# Side-chain preferences of a nanobody against a Fusarium cyanovirin-N domain protein

The target, a cyanovirin-N domain-containing protein from Fusarium or possibly one domain of it, had the sequence: MKTTIFASAAATIIGFTSGTMANHCSWDFYEGPIFRKWLVIGSGVDDIPARCGGFWDGMNNKNFHGACGALTSTNCGKDKNGDMVINFTSLSGCNSGHVESAWWEATKNKFGAIKCK

The starting nanobody (VHH) had the sequence: EVQLLESGGGEVQPGGSLRLSCAASGFTVSKSINSWYRQAPGKQREWVSTIYPSGYLLYAESVKGRFTISRDNAKNTLYLQMSSLRAEDTAVYYCATFRFEPLPNGNLEIRKYWGQGTLVTVKP

Modelled complex:
């Protein structure tokens, strides 16, 4: 008989303490397929006001060729749990790569990547 | 003040063509996000097509390859060229524009404006 049951329980406990599930990125269509509404959440982010500024600067990247347009319904700050929370609405030409790139530029990869879905 | 006036609706046989026009005032069509919607009797209004300021175009799957959205910037007018018309295309067609308007907190919000509509009837 193998005692692998111990190892499975220990691995499960370690998996539940992982911080990688704290970062979040999602979007939904808004006004049909015309706009996208985005939610980004970063866990363990320091200097959130500066990271917010960096994120908005990253969204103005000229290499996006205007795909995201002017952003509306914008919000970026710390929530009650201490997480960085970003909300905005973009044109539907704005895709996950644009948002993930702006996150990377804002955070310099210090707090984990986001994967938008 | 924003105004949109649709025209060009009428009766047509199946397989026929019509061009709808939307004359705009109070804003610049080339700088706005402009769309066509339609509402069939007893149904919810549905999105048909959009043209962005960049010139990028979107179409509902039901009209792809049959309808073409365009604009004439000198006339400040939006168009919908409809071809290969079918009975299910019978509806009141509306143009719409989206404007980005500042809130008191300085954020931009999206506001949608509608025209009064033009009726398209595709005969059985």
């Amino acid at each position: 008989m193998k005692t692998t049951i111990f190892a499975s329980a220990a691995a499960t406990i370690i998996g539940f303490t992982s911080g990688t599930m704290a970062n979040h990125c999602s979007w939904d269509f808004y006004e049909g397929p015309i706009f996208r509404k985005w939610l980004v959440i970063g866990s363990g982010v320091d200097d959130i006001p500066a990271r917010c500024g960096g994120f908005w600067d990253g969204m103005n990247n000229k290499n996006f060729h205007g795909a995201c347009g002017a952003l509306t319904s914008t919000n970026c700050g710390k929530d009650k749990n201490g997480d960085m929370v970003i909300n905005f609405t973009s044109l539907s030409g704005c895709n996950s790569g644009h948002v993930e790139s702006a996150w990377w530029e804002a955070t310099k990869n210090k707090f984990g990547a986001i994967k938008c879905k | 003040e924003v105004q949109l006036l649709e025209s060009g609706g009428g009766e047509v046989q199946p397989g026929g063509s019509l061009r709808l026009s939307c004359a705009a005032s109070g804003f610049t069509v080339s700088k706005s996000i402009n769309s066509w919607y339609r509402q069939a009797p007893g149904k919810q209004r549905e999105w048909v097509s959009t043209i962005y300021p960049s010139g990028y175009l979107l179409y509902a799957e039901s009209v792809k390859g049959r309808f073409t959205i365009s604009r004439d910037n000198a006339k400040n007018t939006l168009y919908l060229q409809m071809s290969s018309l079918r009975a299910e295309d019978t509806a009141v067609y509306y143009c719409a524009t989206f404007r980005f308007e500042p809130l008191p907190n300085g954020n931009l919000e999206i506001r949608k404006y509608w025209g009064q509509g033009t009726l398209v009837t595709v005969k059985p």

The site included a hydrophobic patch, formed by target loop residues P33 and I34 and strand residues F35 and L91, together with the acidic E31 and a loop carrying A70, T72 and S73. The nanobody met the patch with I33 of CDR1, framework W47, T50 and Y52 of CDR2, and F98 of CDR3. Further along CDR3, F100 and residues 107 to 110 engaged the target's T72 loop, while K112 paired with target E31. Numbering is sequential along each chain, not by an antibody scheme.

All structures and changes in binding came from computation, not experiment. Each design was built on and compared with the baseline, the best design up to that point.

## CDR3 and CDR2 across the site

The first design, L103D in CDR3, gave a predicted gain and became the baseline. Neither leucine nor aspartate made a persistent contact with the target, and binder N107 lost its hydrogen bonding to target T74, so the contacts did not explain the improvement.

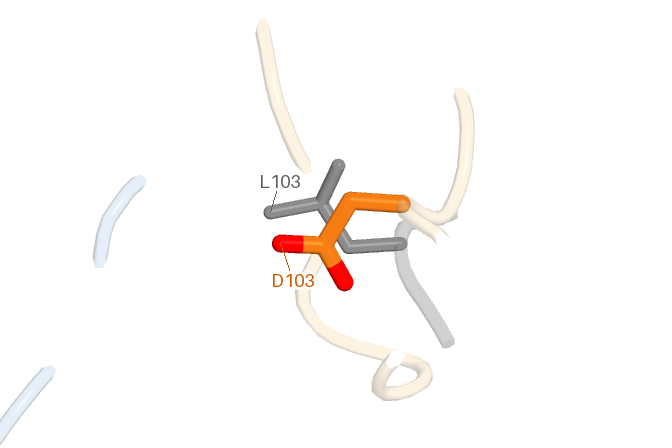
L103D, with no target residue near enough to draw; close-ups show old side chains in gray, new ones in orange and target residues in blue. These views use one predicted model apiece and draw its polar contacts as dashes; a bond that most other predictions lack is treated as absent in the text.

For Y52F+F100N+E109S+K112Y, predicted affinity was far lower, and the complex could not be modelled reliably. In the baseline, binder Y52 had hydrogen-bonded to the backbone of target I34, F100 had rested on target F35, A70 and T72, E109 had bonded to target S73, and K112 had formed a salt bridge with target E31. The replacements removed a hydroxyl, an aromatic ring and two charges at once, so their costs could not be separated.

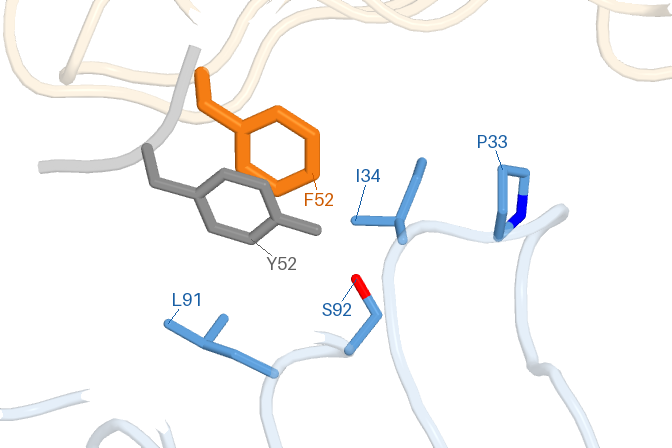
Y52F beside target P33, I34, L91 and S92.

S54N+N107Y, pairing CDR2 with CDR3, was expected to be a weaker binder. Neither original residue held a lasting contact in the baseline. The new N54 only grazed target H65 and G66, Y107 only grazed target T74, and binder I110 lost its packing against target T89. The larger side chains apparently added too little to compensate.

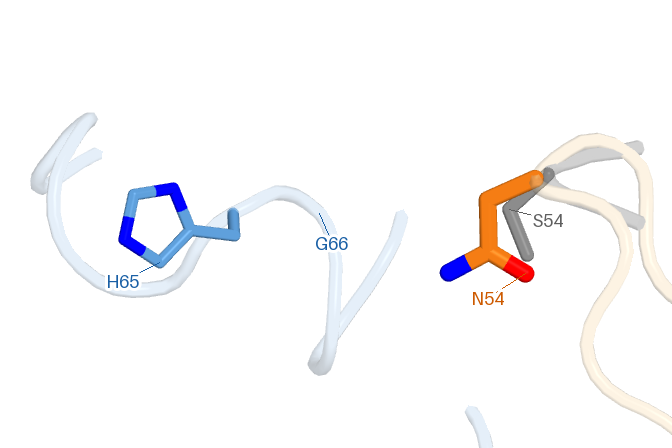
S54N beside target H65 and G66.

Y52W+F100M+L108N+E109Y produced a large predicted loss. W52 kept none of the tyrosine's contacts with target I34 and L91, M100 reached target A70 and T72 but not F35, and Y109 lacked the glutamate's hydrogen bond to target S73. N108 retained the backbone pairing with S73, which needs no particular side-chain group. Contacts also rearranged elsewhere, including a new bond from binder Y37 to the backbone of target E31.

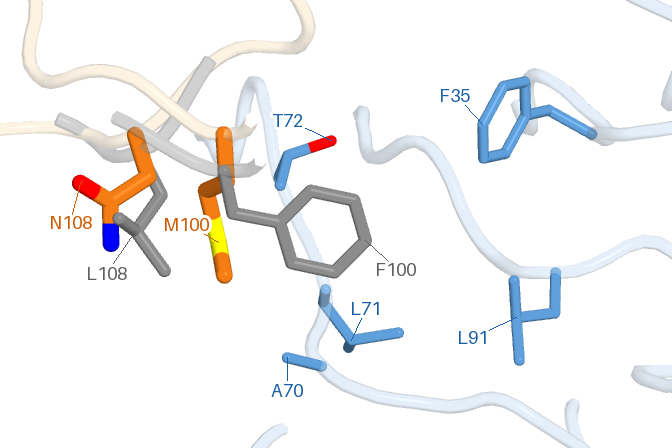
F100M and L108N with target F35, A70, L71, T72 and L91.

The predicted effect of Y52L+F98I+F100S+E109L was strongly negative, and no dependable binding geometry emerged. Binder Y52, F98 and F100 had together covered target I34, F35 and L91. Smaller side chains probably covered that hydrophobic surface less well, and leucine could not reproduce the side-chain hydrogen bonds at positions 52 and 109.

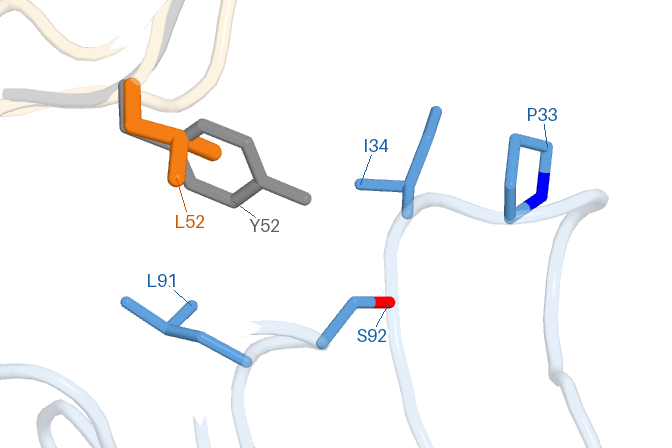
Y52L, overlaid on the earlier design's pose, with target P33, I34, L91 and S92.

## Around target F35 and H65

I33V+S54N+Y56G+I110N, spanning all three CDRs, had higher predicted affinity and was adopted as the baseline. Binder N54 now hydrogen-bonded to the backbone of target H65 and lay against G66, an arrangement well suited to a small amide. V33 and N110 both stayed on target F35, although N110 gave up the isoleucine's contacts with target Y30, T72 and T89. Position 56 made no stable contact before or after, and binder F100 and L108 stopped packing against target F35 and T72, respectively.

The new hydrogen bond was a plausible contributor, but S54N had not formed it when paired with N107Y. Its value therefore seemed to depend on the accompanying replacements.

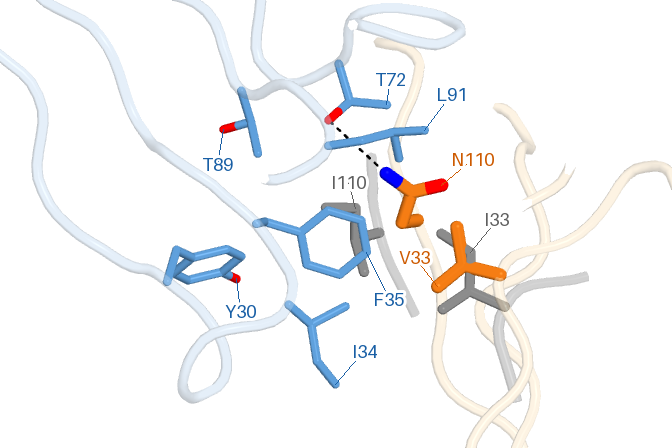
I110N and I33V with target Y30, I34, F35, T72, T89 and L91.

Y52I+N54S+R99E+N110I was expected to be a much weaker binder. I52 kept target L91 but lost I34, S54 no longer engaged target H65 and G66, and CDR3 position 99 remained without a regular partner. Binder I110, F100 and L108 recovered packing around target F35 and T72, which apparently could not offset the CDR2 losses or any cost of reversing the charge at 99.

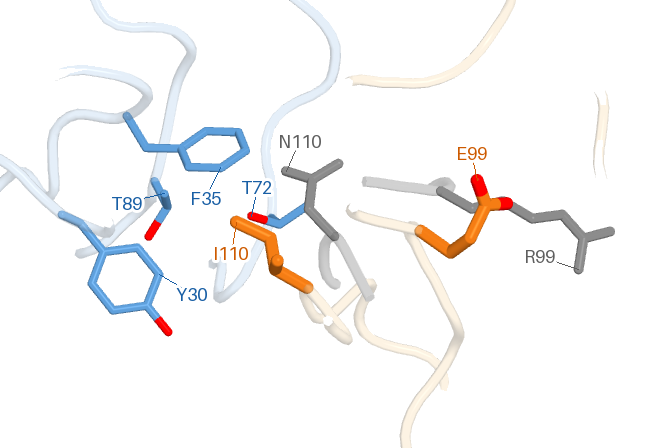
N110I and R99E with target Y30, F35, T72 and T89.

K31T in CDR1 left predicted affinity essentially unchanged and was not carried forward. Neither lysine nor threonine touched the target consistently, in keeping with a position outside the interface.

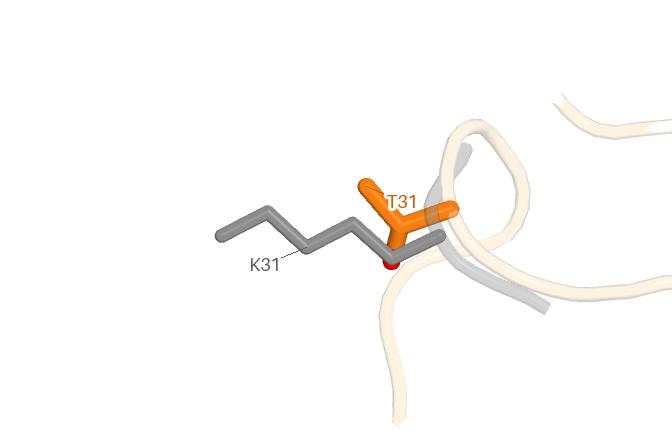
K31T, with no target residue close enough to be shown.

The CDR2 pair N54Q+L58Y led to a large predicted loss, leaving the nanobody's placement uncertain. Binder N54 had bonded to the backbone of target H65, and L58 had leaned on target P33. Glutamine's extra methylene may have misplaced the amide, or tyrosine may have crowded the proline; the design did not distinguish these possibilities.

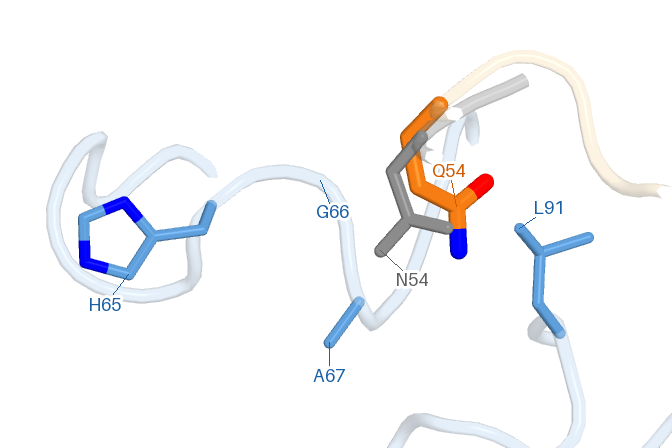
N54Q beside target H65, G66, A67 and L91.

## CDR3 and the target's T72 loop

With F98R+F100D+L108Y+E109R, all in CDR3, predicted affinity was much lower, and no trustworthy complex was obtained. Binder F98 had packed against target E31, I34 and F35, and F100 against A70 and T72. Burying charges on these largely uncharged surfaces was probably costly, even with target E31 near the new R98. E109R also reversed the charge of the residue that had bonded to target S73.

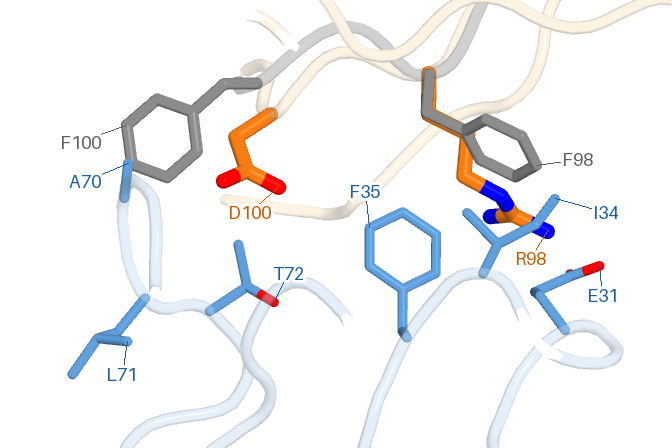
F98R and F100D, overlaid on the earlier design's pose, with target E31, I34, F35, A70, L71 and T72.

T50V+P53D+L108H+N110D, divided between CDR2 and CDR3, had a strongly negative predicted effect. V50 still met target I34, and H108 kept the backbone bond to target S73 while adding packing on T72. However, D53 lost the proline's faint contact with target L91, and D110 left target F35. The nanobody shifted, detaching its N54 from target H65 and G66. Carboxylates beside the hydrophobic patch were one possible cause.

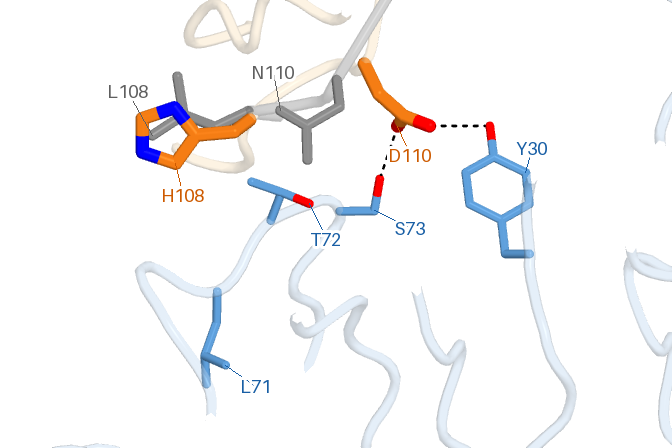
L108H and N110D, with the old binder overlaid on the new pose, beside target Y30, L71, T72 and S73.

S35W+E109Q was expected to bind far more weakly, and its orientation on the target was unresolved. Binder S35 in CDR1 had just brushed target I34, so there may have been little room for tryptophan. Glutamine could in principle have preserved the bond from position 109 to target S73, making crowding the likelier explanation, though neither replacement was tested alone.

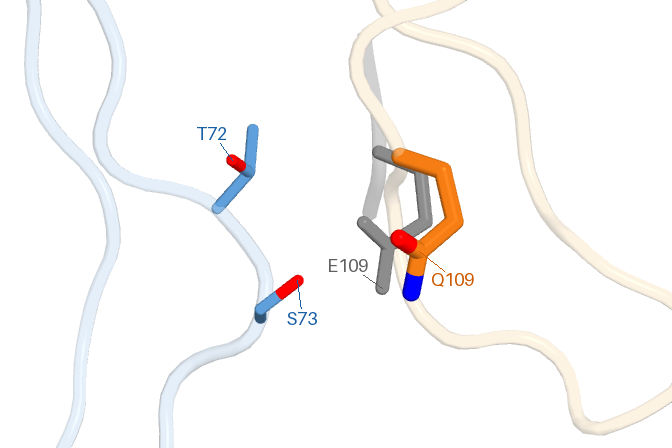
E109Q beside target T72 and S73.

## The patch at target I34, F35 and L91

The single CDR1 replacement V33S caused a large predicted loss, with no reliable model of the complex. Both isoleucine and valine at this position had packed against target F35. Serine is smaller and polar, so the result suggested that the target's aromatic ring needed a hydrophobic partner here.

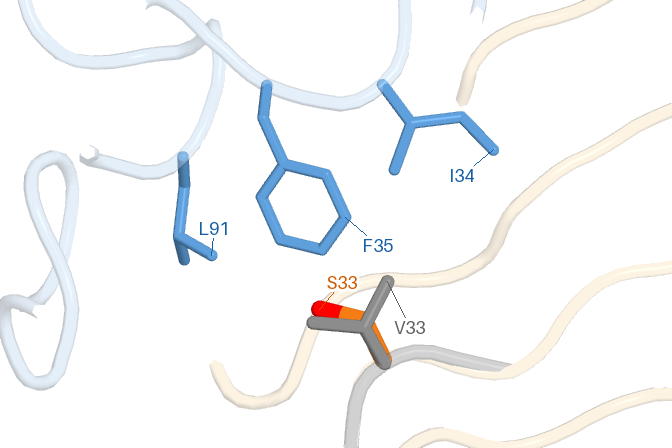
V33S, overlaid on the earlier design's pose, with target I34, F35 and L91.

Predicted affinity for Y52Q+N54T+E109I+N110M was far lower. Q52 still touched target L91 and T54 still touched target G66, but their backbone partners, target I34 and H65, were no longer hydrogen-bonded. I109 likewise lost the bond to target S73. M110 added target Y30, and binder F100 and L108 regained packing, yet extra nonpolar contact again seemed a poor substitute for well-placed polar groups.

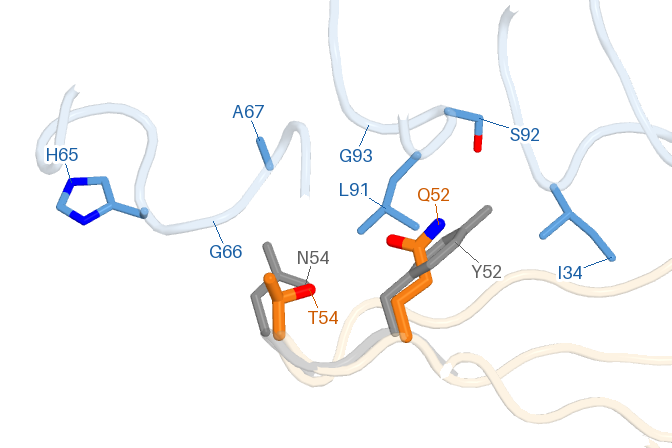
Y52Q and N54T with target I34, H65, G66, A67, L91, S92 and G93.

Y52W alone had a negative predicted effect. The tryptophan settled against target L91, S92 and G93, giving up the tyrosine's packing and backbone hydrogen bond at target I34. Aromatic bulk thus appeared insufficient at this CDR2 position, where tyrosine offered both a ring spanning target I34 and L91 and a hydroxyl able to reach the backbone.

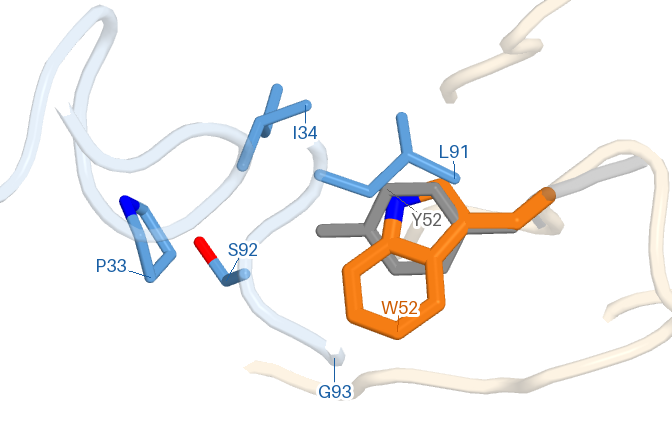
Y52W beside target P33, I34, L91, S92 and G93.

V33L+S35T+F98V+F100I was expected to be a far weaker binder and could not be placed convincingly on the target. The original residues had faced target I34 and F35 from CDR1 and CDR3, with F100 lying on target A70 and T72. Because the replacements broadly preserved hydrophobicity, the result pointed to a requirement for shape as well, without showing which position imposed it.

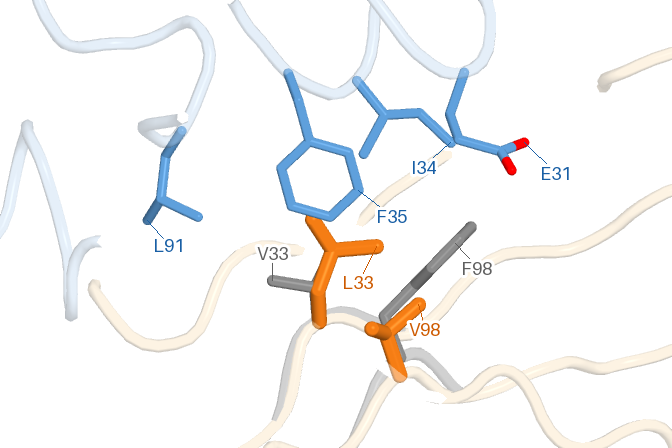
V33L and F98V, overlaid on the earlier design's pose, with target E31, I34, F35 and L91.

## Binder positions 100 and 110 beside target T72

R99L+F100P in CDR3 gave a predicted gain and became the baseline. Position 99 had no sustained target contact as either residue. P100 kept target T72 but not A70, while binder N110 gained packing on T72 and also hydrogen-bonded to it. Proline may have restrained the loop in a favorable shape, although removing the arginine could also have contributed. An aromatic ring at 100 was evidently dispensable in this setting.

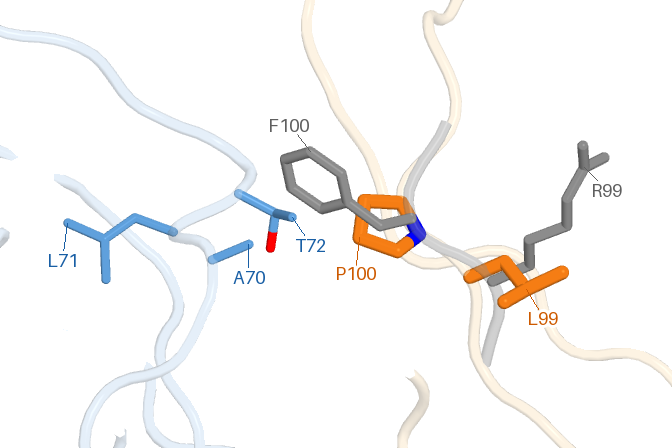
F100P and R99L with target A70, L71 and T72.

For T50Q+Y52T+P100N+N110I, the predicted effect was strongly negative, and no clear binding mode remained. Threonine was probably too short to reproduce the contacts of binder Y52 with target I34 and L91, while Q50 added bulk where T50 had only skimmed I34. In CDR3, the design removed both the proline and the amide that had bonded to target T72.

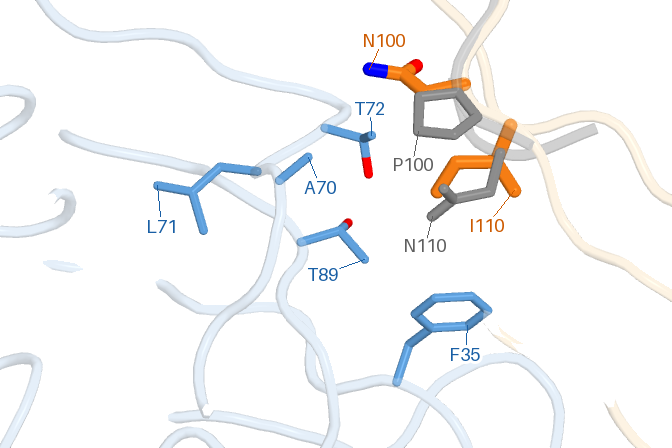
N110I and P100N, overlaid on the earlier design's pose, with target F35, A70, L71, T72 and T89.

## The interface as a whole

The best design overall carried I33V+S54N+Y56G+R99L+F100P+L103D+I110N, and its predicted affinity was far higher than that of the starting nanobody. Its interface was modelled with confidence.

Its sequence was: EVQLLESGGGEVQPGGSLRLSCAASGFTVSKSVNSWYRQAPGKQREWVSTIYPNGGLLYAESVKGRFTISRDNAKNTLYLQMSSLRAEDTAVYYCATFLPEPDPNGNLENRKYWGQGTLVTVKP

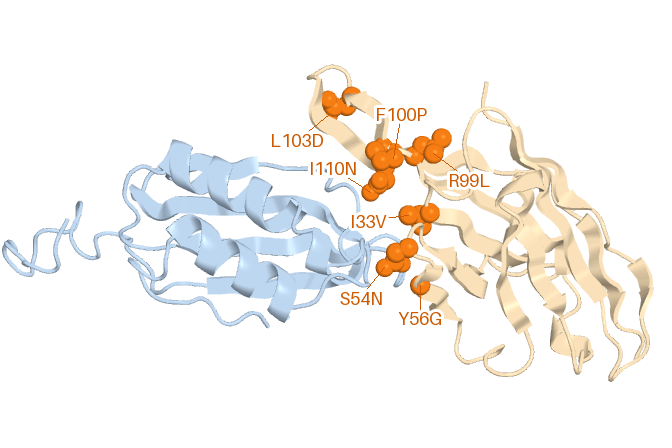
The whole final complex, with the target in pale blue, the binder in pale orange and side chains that differ from the start as orange spheres.

The predictions favored closely fitted hydrophobic cover for target P33, I34, F35 and L91. On the binder, single replacements gave the clearest support to valine over a small polar residue at 33, and to tyrosine at 52 with its bond to the target backbone. W47, L58 and F98 completed this cover, although their individual contributions were not isolated.

Around the patch, the favored binder had asparagine at 54 for the backbone of target H65, glutamate at 109 for target S73, asparagine at 110 for target F35 and T72, and lysine at 112 for target E31. Position 108 paired with target S73 through its backbone, and proline at 100, introduced with leucine at 99, suited the contact with target T72. These preferences rested on combined replacements and were less certain.

The predictions argued against serine at binder position 33 and against exchanging Y52, even for tryptophan. More tentatively, they disfavored bulk at 35 or 58, loss of the ring at 98, new charges beside the hydrophobic patch, and trading the surrounding hydrogen bonds for additional nonpolar packing.